A minibinder against an RNA-binding protein from Thermoprotei

The target is an RNA-binding protein from Thermoprotei, a group of archaea, and the chain used here may be only one domain of it. Both chains are numbered sequentially from their first residue.

Target sequence: MLSGRDDMRKRSFFQEDIYTVRIGKSGLSQGVIKELDKALDVHGIVKVKMLRSFRETAELDRHTLAKNIAEKLGAQLVEVRGFSFVLKRAKKK

The binding site combines helices, strand ends and loops. One part is strongly basic, with Lys47, Lys49, Arg52, Arg55, Arg62 and Arg81 close to the loop residues Gly82 and Phe83. Another is a turn made by Glu59, Leu60 and Asp61, which brings two acids and a leucine together. The third is more mixed: Leu28, Phe54, Ala58 and Leu65 offer nonpolar surface, while Ser29, Gln30, Thr64 and Asn68 offer polar groups.

The binder is a helical minibinder of 91 residues.

Starting binder sequence: PSEDELDEREARREGEQTPARFRRSKRLAIRHARELIRKARRYGLPRRHVREARRVLRMARRARTWSELANVWIAYGLAADDVDKAIRALQ

Modelled complex:
């Protein structure tokens, strides 16, 4: 019963059916960057999941990493939860 | 609990940007960049791979902020991906 309130608070963007890109052992490759950029162009939004194999290599604060990836892609960082984050393309029209 | 809930709990426990955590991450980045240089040399890869790994090593040594260190790890990932691809092309 009390856990239900915590689940409700955690369900914002992460309950949406959002195209998800996983960053694993191979890390942040050019292929991953291109996939994220394409997802932002096509869908306007992408969820990025940082797998343990990536996190164990790069001992980084999840918020700092997410912010810098968003900056590299010219995207807006809209939410960080667990080891996932959501990017939206701000569209500088 | 969902995978995202479990991840959030784990992430909160790992949490904080402390000086000790910064120093550890910086040492790891330096170590990984050095290992990448040695790997590129061991396989006789084109000189651009060693040059790029050395650039990452310089970035790691110079990093003084979490944002700079995040950029080091991003650059490392790209350089390491290129090295791994080049090695697979030899095999």

In the starting model, helix 1 of the binder faces the basic part of the site. Its Glu3, Asp4, Asp7, Glu8 and Glu10 form salt bridges with target lysines and arginines, and Ala11 lies against Gly82 and Phe83. The loop after it, through Gln17, and helix 2, through Arg21, Arg24 and Ser25, meet the Glu59-Leu60-Asp61 turn. Helix 4 covers the mixed part, with Trp73 and Ile74 among its main contacts. All of the structures and binding outcomes below are computed, the outcomes from predicted interface scores, and none has been measured in the laboratory. Each step is compared with the baseline, meaning the best design so far.

The first step is Glu8Leu, in helix 1. The model output for this mutation is unaltered binding to the target, so the baseline stays as it is. The glutamate forms a salt bridge with target Arg62, hydrogen-bonds to the backbone of Gly82 and rests on Arg81 and Gly82. Leucine keeps only the contacts with Arg81 and Gly82. An uncharged side chain cannot replace the salt bridge, yet the prediction tolerates its loss, perhaps because other acids on helix 1 still face the basic surface.

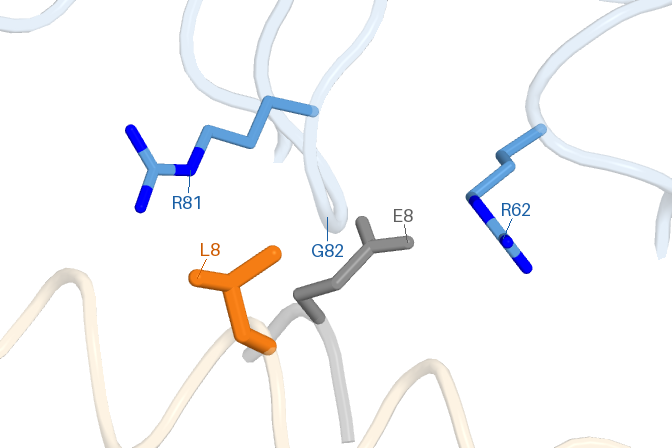
Close-up of Glu8Leu with target residues Arg62, Arg81 and Gly82; the old side chain is gray, the new one orange and the target's residues blue. Dashes in these pictures mark polar contacts in a single prediction; some don't hold up in repeat predictions, and the text doesn't count them.

The next step is Arg24Gly, in helix 2. According to the prediction, this mutation makes the binder worse at holding the target, and it is not kept. The arginine pairs its positive charge with target Glu59. Glycine has no side chain to do so, and the model no longer settles on a confident arrangement of the complex, so no new contacts can be read. Loss of the charge pair is a likely contributor.

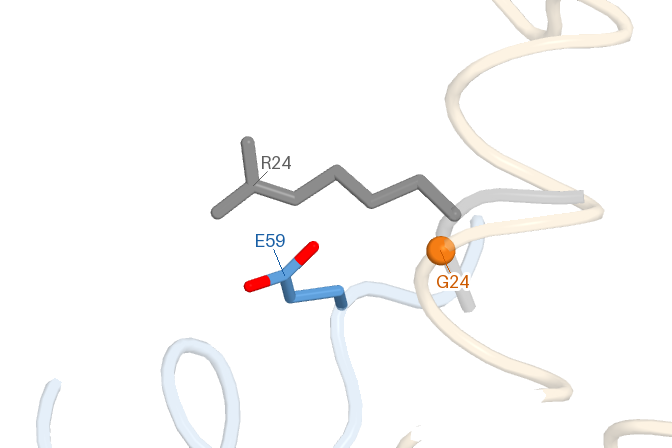
Close-up of Arg24Gly with target residue Glu59.

Asp81Gln follows, near the end of helix 4. Against the target, it is predicted to make for a worse binder, and the baseline stands. The aspartate lies against target Ser29. With glutamine the complex again has no trustworthy predicted arrangement. Glutamine is longer and lacks the negative charge, and either difference could matter, but a single contact with Ser29 doesn't say which.

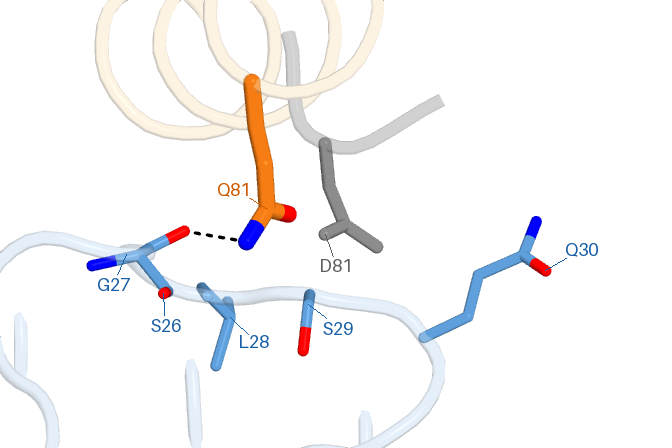
Close-up of Asp81Gln with target residues Ser26, Gly27, Leu28, Ser29 and Gln30.

The next mutation is Arg9Glu, in helix 1. Model output for it shows unaltered binding, so it is not carried forward. Neither the arginine nor the glutamate makes a steady contact with the target. Even a full reversal of charge seems to matter little here, presumably because the side chain lies outside the interface proper.

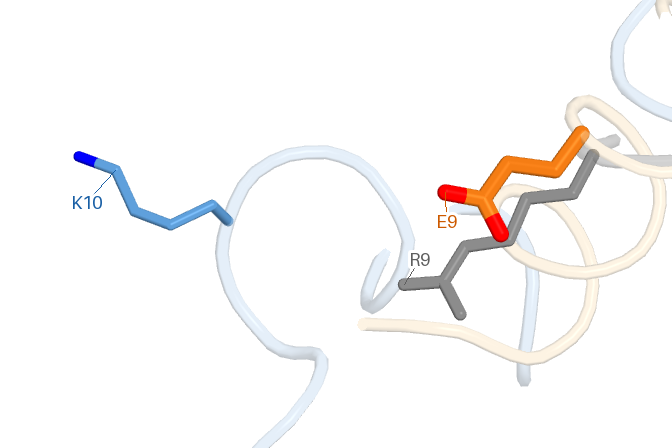
Close-up of Arg9Glu with target residue Lys10.

Gly77Ala brings the run to the middle of helix 4's contact with the target. According to the prediction, the mutation makes the binder worse at holding the target, and the glycine stays. That glycine has only marginal contact with target Ser26 and Leu28. The alanine model gives no reliable arrangement, so the contacts do not explain why one added methyl group should hurt.

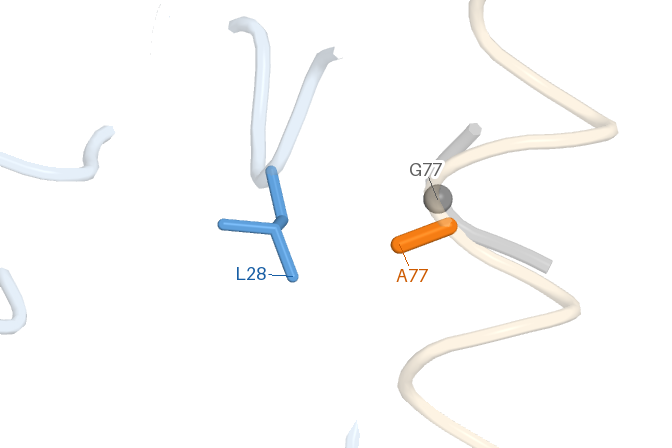
Close-up of Gly77Ala with target residue Leu28.

Trp66His is at the start of helix 4. Against the target, it is predicted to make for an unchanged binder, and the tryptophan remains in the baseline. The tryptophan lies on target Leu60; the histidine makes only slight contact with Leu60 and Thr64. Hydrogen bonds from Gln17 to Asp61 and Thr64 disappear, as does one from the backbone of Ser67 to Asn68, while Asn71 gains a packing contact with Asn68. That the outcome holds despite these losses suggests that the large aromatic ring contributes little at this position.

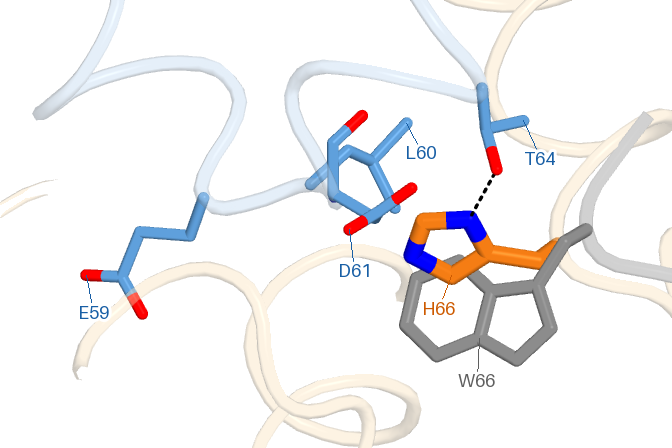
Close-up of Trp66His with target residues Glu59, Leu60, Asp61 and Thr64.

The next step is Asn71Leu, one helical turn further along helix 4. The model output is impaired binding to the target, and the mutation is dropped. The asparagine hydrogen-bonds to target Asn68, a match of two polar side chains. Leucine cannot form that bond, and the complex loses its confident predicted arrangement. The likely reason is that a purely nonpolar side chain leaves Asn68 without its partner.

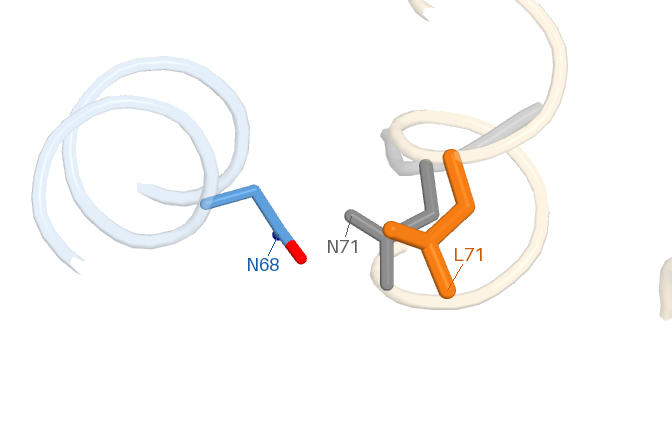
Close-up of Asn71Leu with target residue Asn68.

Gly77Trp returns to position 77 with a far larger side chain. According to the prediction, this mutation makes the binder much better at holding the target, and it joins the baseline. Where the glycine hardly reaches the target, the tryptophan packs on Gly27, Leu28, Phe54, Ala58 and Leu65. Arg21 also gains a hydrogen bond to the backbone of Glu59, and Asp81 one to the backbone of Gln30. The probable reason is that a broad aromatic side chain covers nonpolar surface that glycine leaves bare and that alanine is too small to cover.

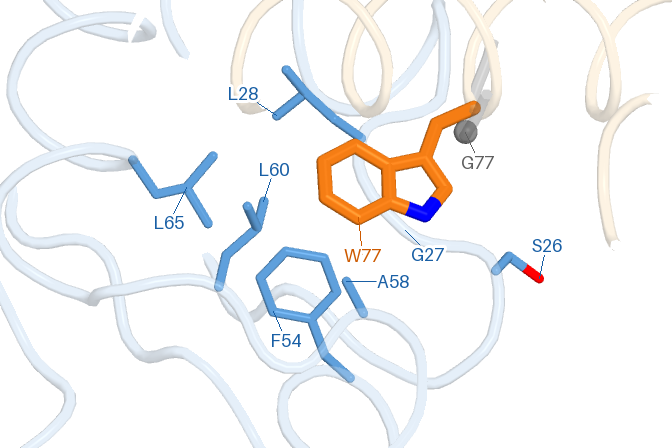
Close-up of Gly77Trp with target residues Ser26, Gly27, Leu28, Phe54, Ala58, Leu60 and Leu65.

Trp66Ser is tested with Trp77 in place. Against the target, it is predicted to make for a better binder, and it too is carried forward. The tryptophan's contact with Leu60 gives way to a contact between the serine and Thr64. Nearby, Arg21 now packs on Glu59 and Ser25 on Leu60, while Gln17 loses its hydrogen bond to Thr64, Trp77 its contact with Leu65 and Leu78 its contact with Ser29. With gains and losses this mixed, the contacts don't settle the cause, though a small polar residue does suit a neighbor such as Thr64.

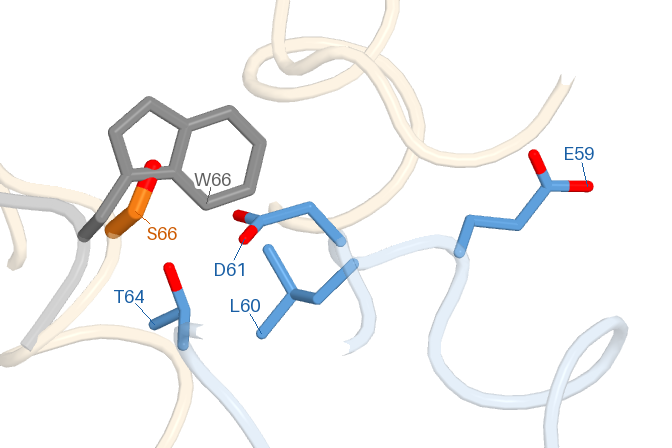
Close-up of Trp66Ser with target residues Glu59, Leu60, Asp61 and Thr64.

Glu10Val moves back to helix 1. Model output for this mutation is unaltered binding to the target, and the glutamate stays. It forms a salt bridge with target Arg52 and packs on Phe83. Valine keeps the Phe83 contact but has no charge to offer Arg52, and Arg24 loses its packing on Glu59. The retained nonpolar contact may offset the missing salt bridge.

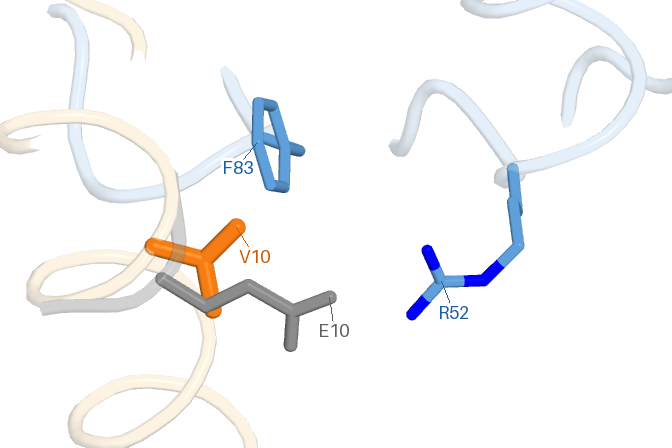
Close-up of Glu10Val with target residues Arg52 and Phe83.

Gln17Tyr changes the loop between helices 1 and 2. According to the prediction, it makes the binder better at holding the target, and it becomes part of the baseline. The glutamine contacts only Asp61, by packing and a hydrogen bond. The tyrosine packs on Glu59, Leu60 and Asp61 and hydrogen-bonds to the backbone of Glu59. Elsewhere, Glu3 packs on Lys49, Glu10 gains a salt bridge with Arg55 and Ala70 reaches Leu65, although Arg21 loses its contacts with Glu59 and Leu60. The likely advantage is that tyrosine combines a broad ring with a polar hydroxyl, which suits a turn that is itself part polar and part nonpolar.

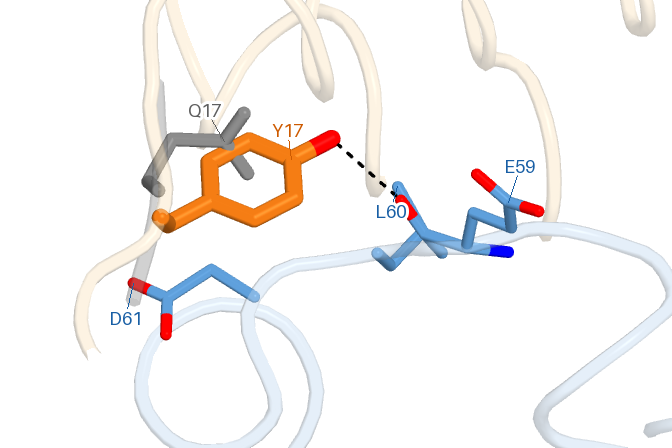
Close-up of Gln17Tyr with target residues Glu59, Leu60 and Asp61.

Ala70Leu is in helix 4, on the side facing Leu60 and Asn68. Against the target, it is predicted to make for a worse binder, and the alanine is retained. The alanine packs on Leu60, Leu65 and Asn68. The leucine keeps those contacts and adds Thr64, and Arg21 gains a salt bridge with Glu59. However, Asn68 loses its hydrogen bonds with the Ser67 backbone and with Asn71, and Leu69 comes away from Leu60. The extra bulk probably disturbs its neighbors more than its own contact repays.

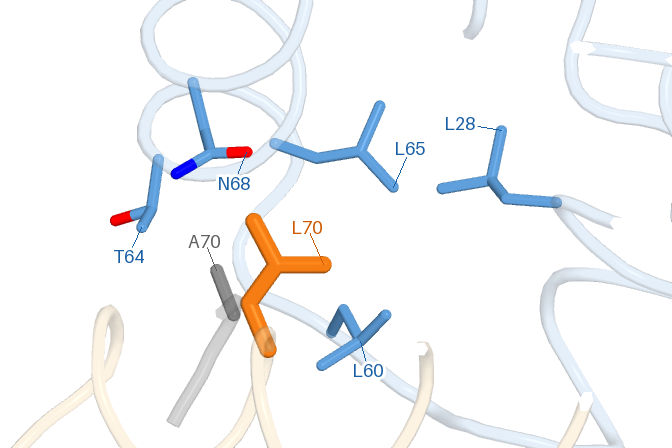
Close-up of Ala70Leu with target residues Leu28, Leu60, Thr64, Leu65 and Asn68.

Asp82Gln comes next, beside Asp81 at the end of helix 4. The model output is impaired binding to the target, so the aspartate stays. Neither residue makes a steady contact with the target. The only recorded change is far away, where Glu3 no longer packs on Lys49, and that doesn't explain the result.

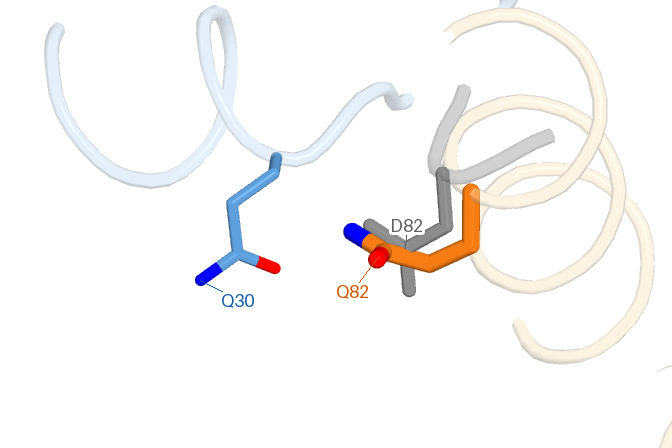
Close-up of Asp82Gln with target residue Gln30.

Asp82Gly tests the same position with no side chain at all. According to the prediction, it makes the binder no better or worse at holding the target, and the baseline is unchanged. Glycine, like aspartate, has no steady contact there. Since removing the acid costs nothing in the prediction, lost negative charge alone is a poor explanation for the glutamine result.

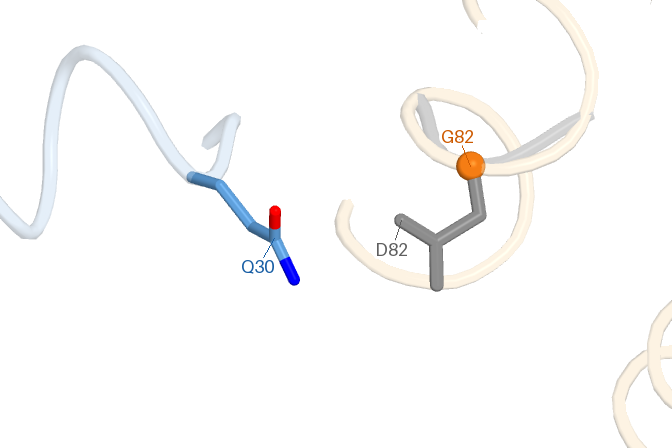
Close-up of Asp82Gly with target residue Gln30.

Glu8Asp revisits helix 1 with a shorter acid. Against the target, it is predicted to make for an unchanged binder, and the glutamate is kept. In the current baseline the glutamate packs on Gly82 and hydrogen-bonds to its backbone. The aspartate keeps that hydrogen bond and forms a salt bridge with Arg81. The negative charge is preserved, which fits the even result, though the earlier leucine shows that this position doesn't depend on it.

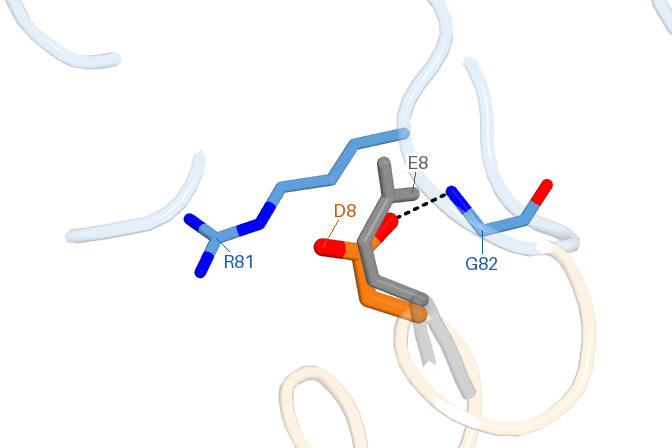
Close-up of Glu8Asp with target residues Arg81 and Gly82.

His32Asn is in helix 2. The model output is unaltered binding to the target, and the histidine remains. It makes only slight contact with target Thr57, and the asparagine makes no steady contact at all. With so little at stake, a neutral result is unsurprising.

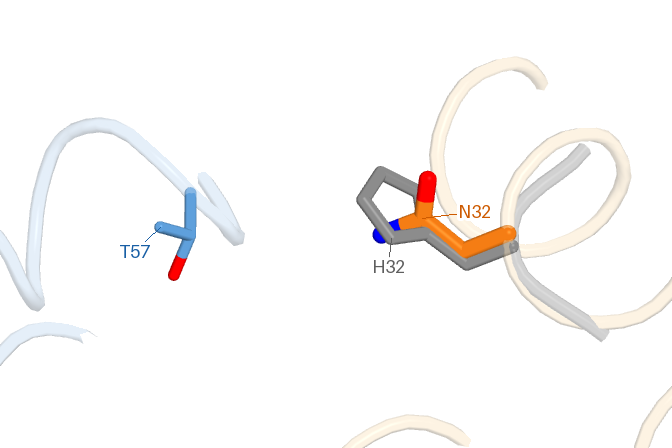
Close-up of His32Asn with target residue Thr57.

Ala70Val puts a side chain of intermediate size at position 70. According to the prediction, it leaves the binder no better or worse at holding the target, and the alanine stays. Valine packs on Leu60, Thr64, Leu65 and Asn68, and Ser66 gains a hydrogen bond to Thr64, but Ile74 loses its contacts with Leu65 and Asn68. The gains and losses may roughly cancel, and valine's smaller bulk appears easier to accommodate than leucine's.

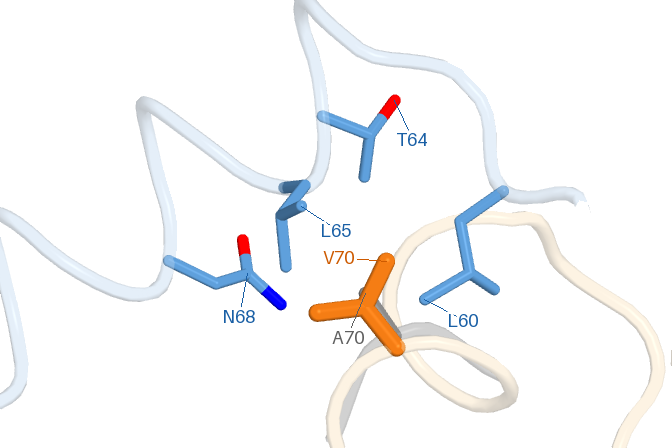
Close-up of Ala70Val with target residues Leu60, Thr64, Leu65 and Asn68.

The best design of the run is therefore the starting binder with Gly77Trp + Trp66Ser + Gln17Tyr. It is predicted to be far better than the start, with a confidently modelled interface.

Final binder sequence: PSEDELDEREARREGEYTPARFRRSKRLAIRHARELIRKARRYGLPRRHVREARRVLRMARRARTSSELANVWIAYWLAADDVDKAIRALQ

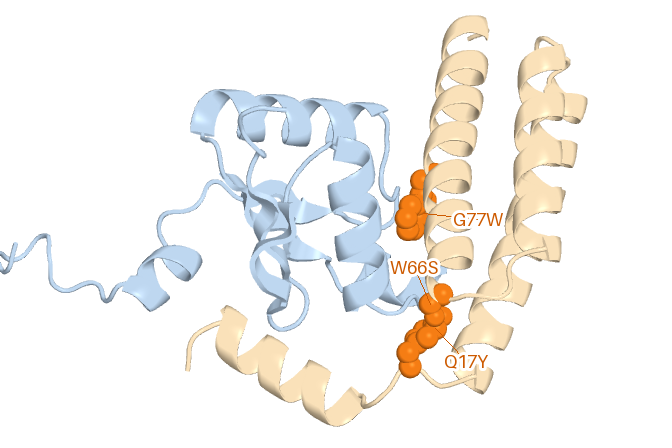
The whole final complex, with the target in pale blue, the binder in pale orange and the side chains that differ from the start shown as orange spheres.

Taken together, the predictions favor a binder that treats the three parts of this site differently. The nonpolar surface around Leu28, Phe54, Ala58 and Leu65 wants a large aromatic side chain, which Trp77 supplies; alanine at that position is predicted to be worse even than glycine. The Glu59-Leu60-Asp61 turn favors tyrosine at position 17, and Arg24 nearby is best kept for its charge pairing with Glu59.

Around Asn68 and Thr64, size and polarity both count. Position 71 needs a side chain that can hydrogen-bond to Asn68, so leucine is to be avoided. Position 70 should stay small: alanine and valine are predicted to be equivalent, and leucine worse. At position 66 serine is favored over tryptophan, but it was tested only with Trp77 present, while histidine was tested without it, so the two cannot be ranked fairly.

The basic surface is met by a row of acids on helix 1, and it is sensible to keep that row. Still, single losses at positions 8 and 10 are predicted to be neutral, so no one of these salt bridges should be assumed essential. At the end of helix 4, Asp81 is best kept, and glutamine is best avoided at both 81 and 82, though the contacts don't explain the effect at 82. Positions 9 and 32, which touch the target little or not at all, offer little to gain on this evidence.